Designing a nanobody against an Alteromonadales ABM domain-containing protein

The binder covers a mostly helical surface of an ABM domain-containing protein from Alteromonadales, where leucine, phenylalanine and alanines lie between acidic side chains, near an arginine on a strand.

Target sequence: MIEFSVLLYAKEGRSEALAEALLPLVKESQKEDGAIMYDLHASETELFIITEKWLNQEALDKHEATPHFLSFQAAAEKLVDKVVRLPKVVL

Starting nanobody, the first running best: EVQLVESGGGLVQPGRSLTLSCAASGFTIDSYQMGWYRQAPGKQRELVAAIKLGSAWAADSVKGRFTISRDNAKNSIYLQMNSLRPEDTALYYCAAFRFQGGKRYWGQGTQVTVSS

The structures and the effect of each edit are inferred from computational predictions, not measured. Numbering is sequential along each chain, and residues belong to the binder unless marked as the target's.

1. Problem: Does Ala56→Ser/Trp57→Tyr make the nanobody bind better? Solution: No, it is predicted to bind far worse. In CDR2, Trp57 lies against target Leu70, Ser71 and Ala74, while Ala56 has no steady contact. The variant cannot be placed reliably. A smaller ring may cover the helix less well, though the edits are not separated.

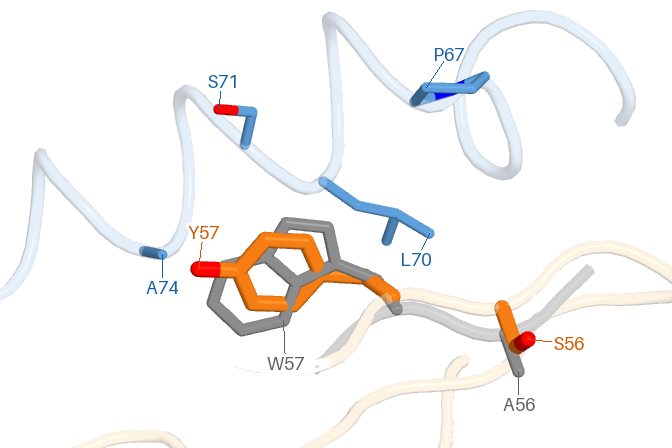
Ala56→Ser/Trp57→Tyr, with old side chains gray, new ones orange, and target Pro67, Leu70, Ser71 and Ala74 blue. Dashes in these pictures mark polar contacts in a single prediction; some don't hold up in repeat predictions, and the text doesn't count them.

2. Problem: How is binding affected by Lys52→Asn/Leu53→Arg? Solution: Very negatively, the prediction says. In CDR2, Lys52 forms salt bridges with target Asp61 and Glu64, and Leu53 touches target Asp61 and Ala65. No clear pose emerges, so the new arginine apparently cannot stand in for the lysine.

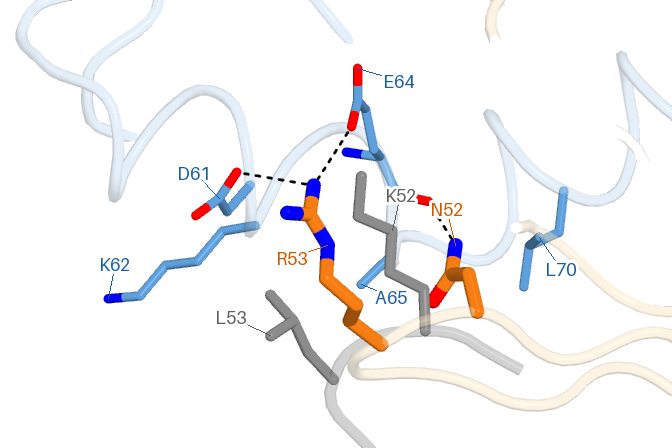
Lys52→Asn/Leu53→Arg beside target Asp61, Glu64 and Ala65.

3. Problem: What happens to binding with Lys52→Asn alone? Solution: Predicted binding gets much weaker, and the placement is uncertain. Neutral asparagine cannot form salt bridges, which suggests that the starting pose relies on those of Lys52.

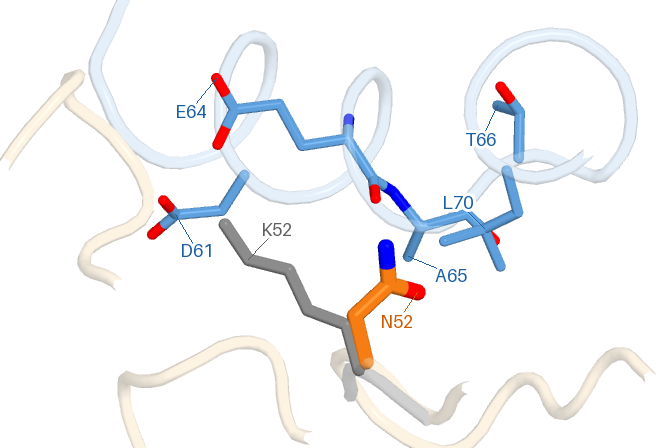
Lys52→Asn laid onto the earlier pose, near target Asp61, Glu64 and Ala65.

4. Problem: If Leu53→Arg/Arg98→Asp were the only difference from the running best, would binding remain the same? Solution: No, it would be expected to decrease. Arg98 in CDR3 pairs with target Asp61, which aspartate might repel. The new contacts are unresolved, and either edit could be responsible.

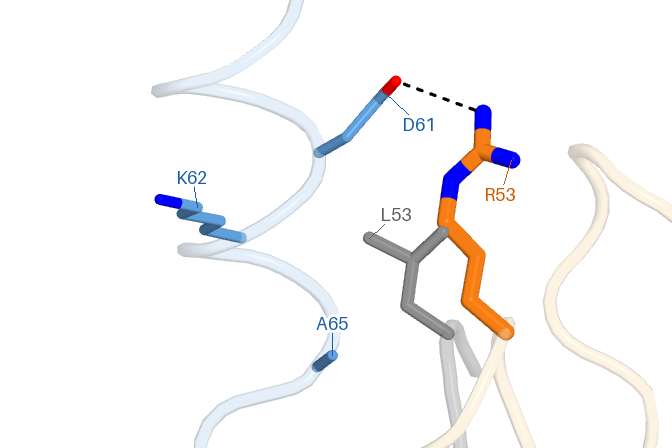
Leu53→Arg with target Asp61, Lys62 and Ala65.

5. Problem: Does Lys52→Tyr/Ser55→Trp improve binding? Solution: No, computed binding falls sharply, with no dependable pose. The lysine's charge is removed, and a bulky ring replaces Ser55, which rests on target Ala65. Lost salt bridges, crowding or both may contribute.

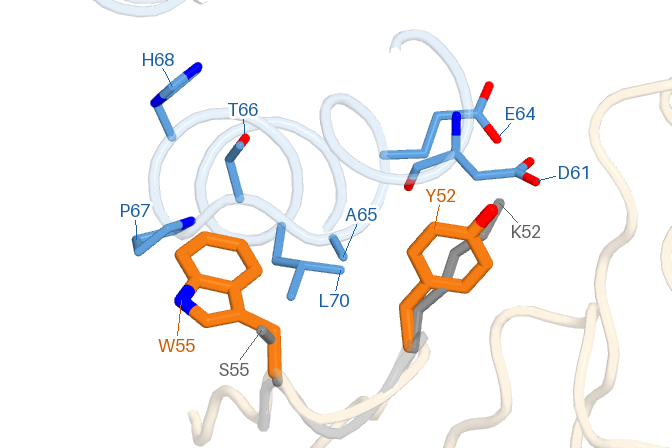
Lys52→Tyr/Ser55→Trp laid onto the earlier pose, near target Glu64, Ala65 and Pro67.

6. Problem: How is binding affected by Lys52→His/Trp57→Tyr? Solution: It is predicted to suffer greatly. Mostly uncharged histidine is probably a poor partner for target Asp61 and Glu64, and tyrosine offers target Leu70 less surface. The variant finds no settled position, and neither edit is isolated.

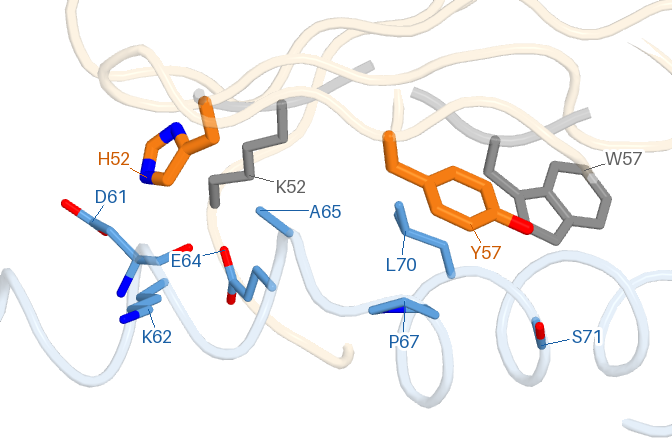
Lys52→His/Trp57→Tyr with target Asp61, Glu64, Leu70 and Ser71.

7. Problem: What happens if we go with Ser55→Gly/Gln100→Gly? Solution: Modelled binding gets much weaker. Gln100 in CDR3 touches target Phe69 and hydrogen-bonds through its backbone to target Glu64, while Ser55 meets target Ala65. Glycines remove both side chains and may loosen the loops, consistent with the variant's ill-defined pose.

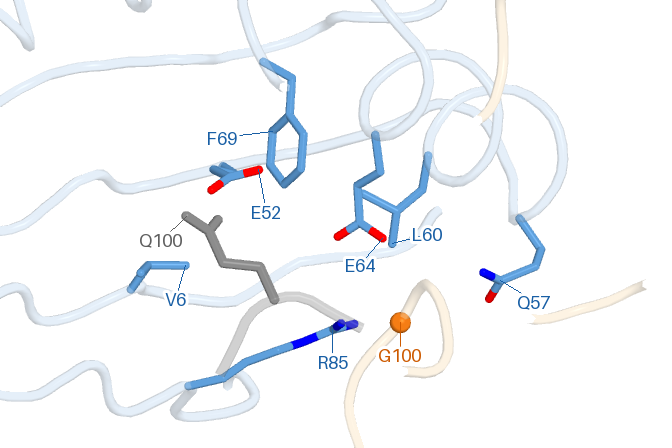
Gln100→Gly laid onto the earlier pose, near target Glu64, Phe69 and Arg85.

8. Problem: If Gly102→Tyr were the only difference, would binding remain the same? Solution: No, predicted binding would decrease. Gly102 in CDR3 has no steady target contact and the variant has no reliable placement, so contacts do not explain the loss.

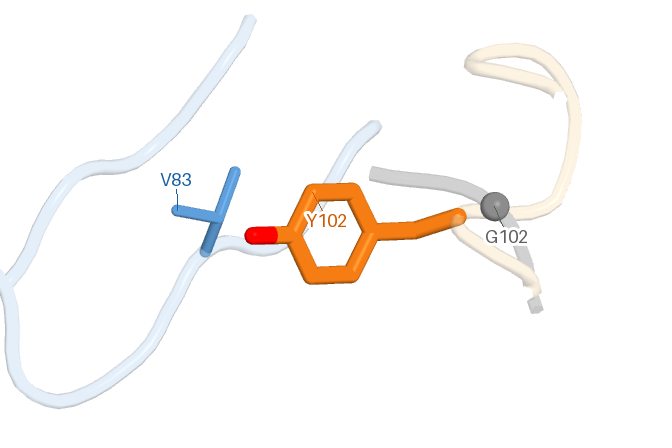
Gly102→Tyr with target Val83.

9. Problem: Does Phe99→Thr make the nanobody bind better? Solution: No, it is predicted to bind far worse. Phe99 in CDR3 lies against target Arg85, and aromatic rings suit arginine's flat, charged end. Small, polar threonine probably cannot replace that packing, though its own contacts are uncertain.

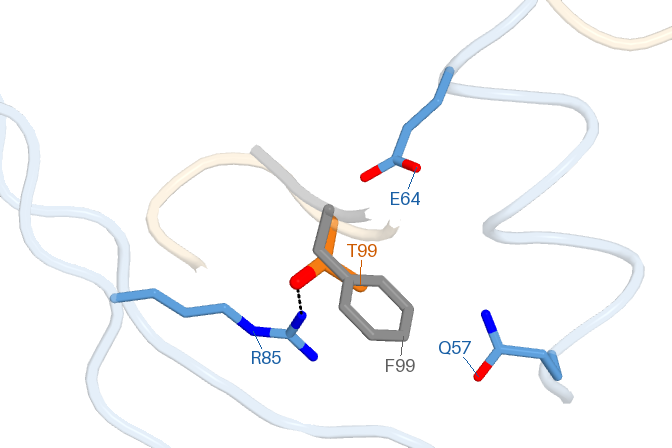
Phe99→Thr with target Gln57, Glu64 and Arg85.

10. Problem: How is binding affected by Phe99→Ile? Solution: Negatively in the prediction, though less so than with threonine. The pose is again doubtful. Hydrophobic bulk may recover part of what the ring offers target Arg85.

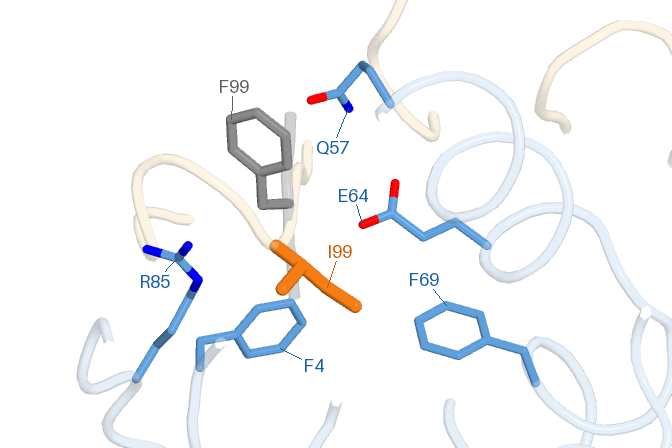
Phe99→Ile with target Glu64, Phe69 and Arg85.

11. Problem: What happens to binding with Gln33→Ile/Gln100→Lys? Solution: It is predicted to weaken. Gln33 in CDR1 touches target Leu70 and hydrogen-bonds to target Gln73. Isoleucine gives up that bond, while lysine adds charge at a position next to target Phe69. No trustworthy pose shows which matters.

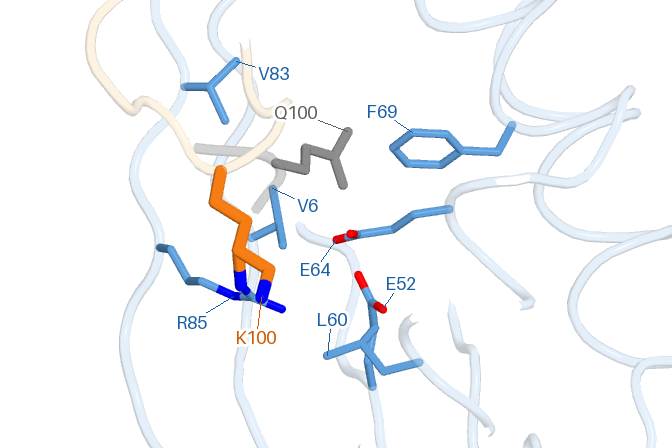
Gln100→Lys with target Glu64, Phe69 and Arg85.

12. Problem: If Gln33→Ile were the only difference, would binding remain the same? Solution: No, predicted binding would increase greatly, and this variant becomes the running best. Ile33 packs against target Leu70 and Gln73, a patch that seems to prefer a hydrophobic partner. The pose shifts: Gln100 gains hydrogen bonds with target Gln73, and framework Leu47 reaches target Glu77. Salt bridges from Lys52 to target Glu64 and from Arg98 to target Asp61 disappear, as does Phe97's contact with target Gln73. By comparison, Lys100 appears to be the liability in variant 11.

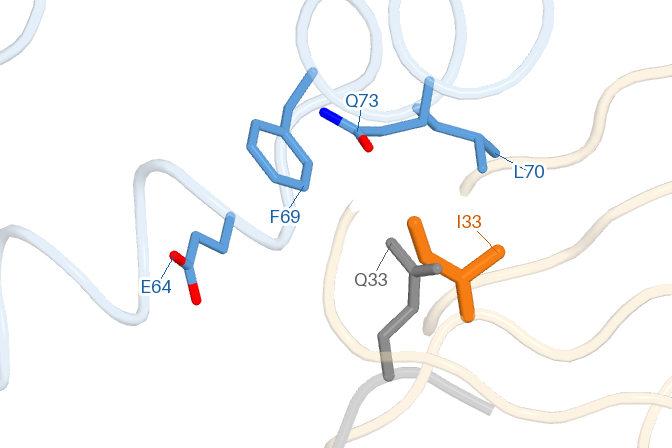
Gln33→Ile with target Phe69, Leu70 and Gln73.

13. Problem: Does Phe99→Thr/Gln100→Leu improve the running best, which now carries Ile33? Solution: No, computed binding is far worse. Thr99 hydrogen-bonds to target Arg85 in place of the ring's packing. Leu100 touches target Phe69 and Phe72, giving up glutamine's hydrogen bonds to target Gln73 and Glu77. The pose moves, restoring Lys52's salt bridges but parting Ile33 from target Gln73 and Leu47 from target Glu77. The gains apparently cannot cover the losses.

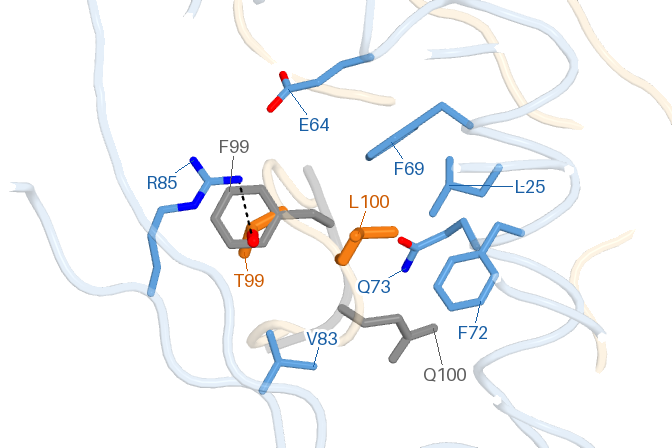
Phe99→Thr/Gln100→Leu with target Phe69, Phe72, Gln73 and Arg85.

14. Problem: How is binding affected by Trp57→Tyr? Solution: Negatively, as modelled. Both rings contact target Leu70 and Ala74, so the partners alone do not explain the drop. Tryptophan's broader face may bury them more fully.

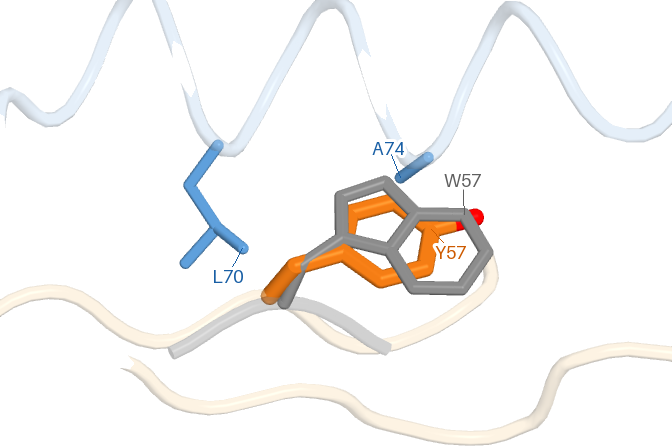
Trp57→Tyr with target Leu70 and Ala74.

15. Problem: What happens if we add Gly102→Tyr alongside Ile33? Solution: Predicted binding gets much weaker, and the pose becomes unreliable. Gly102 still has no steady partner. Both trials of this edit suggest that the loop needs glycine's flexibility or small size.

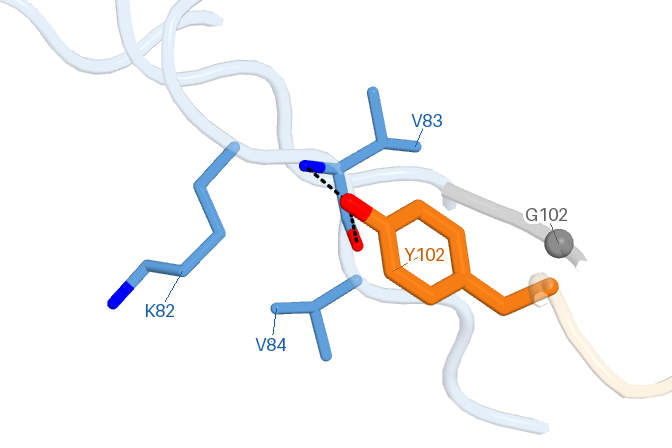
Gly102→Tyr with target Lys82, Val83 and Val84.

16. Problem: If Lys52→Asn/Ala56→Ser were the only difference, would binding remain the same? Solution: No, it would be expected to increase, and both edits join the running best. Here Lys52 has no salt bridges and hydrogen-bonds to the backbone of target Glu64. Asn52 extends that bonding to the backbones of target Ala65 and Thr66, and touches target Leu70. Gly54 gains a backbone hydrogen bond with target Ala65, and Arg98 a salt bridge with target Glu64. Ser56, like alanine, only grazes target Leu70. The contacts point to Asn52, although it is not isolated here. Unlike in variant 3, the shifted pose may make lysine's charge dispensable.

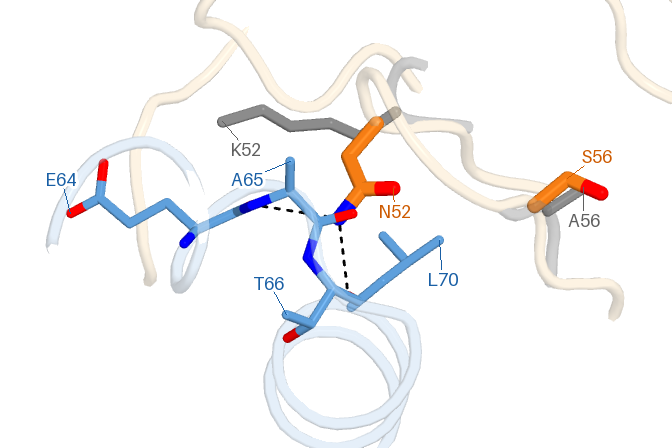
Lys52→Asn/Ala56→Ser with target Glu64, Ala65, Thr66 and Leu70.

The best design overall carries Gln33→Ile/Lys52→Asn/Ala56→Ser. Its interface is confidently modelled, and it is predicted to bind far better than the start.

Final sequence: EVQLVESGGGLVQPGRSLTLSCAASGFTIDSYIMGWYRQAPGKQRELVAAINLGSSWAADSVKGRFTISRDNAKNSIYLQMNSLRPEDTALYYCAAFRFQGGKRYWGQGTQVTVSS

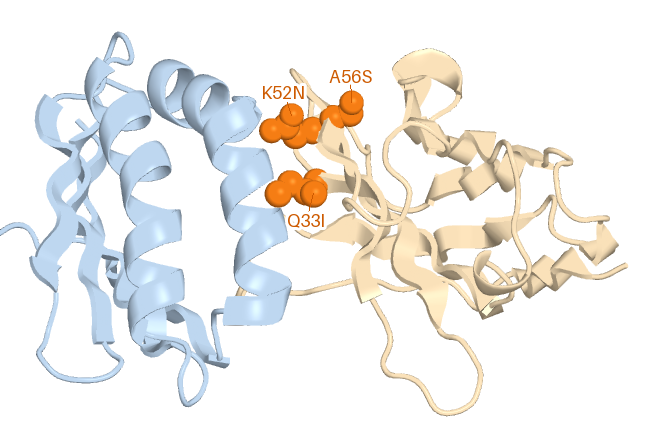
The final complex, with the target pale blue, the binder pale orange and the side chains that differ from the start as orange spheres.

The predictions favor hydrophobic cover around target Leu70, with isoleucine at binder position 33 and tryptophan at 57. Around that core, they favor an aromatic ring at 99 against target Arg85 and a glutamine at 100 bonding to target Gln73 and Glu77. Arg98 pairs with target Glu64, while Arg104 and framework Tyr37 and Leu47, all three untested, engage target Glu77. Position 52 depends on context: lysine suits the starting pose, while a backbone-binding asparagine is favored alongside Ile33 and Ser56. The predictions discourage shrinking the side chains at 57 and 99, replacing Gln100 (tested only with other edits), and putting a bulky tyrosine at 102.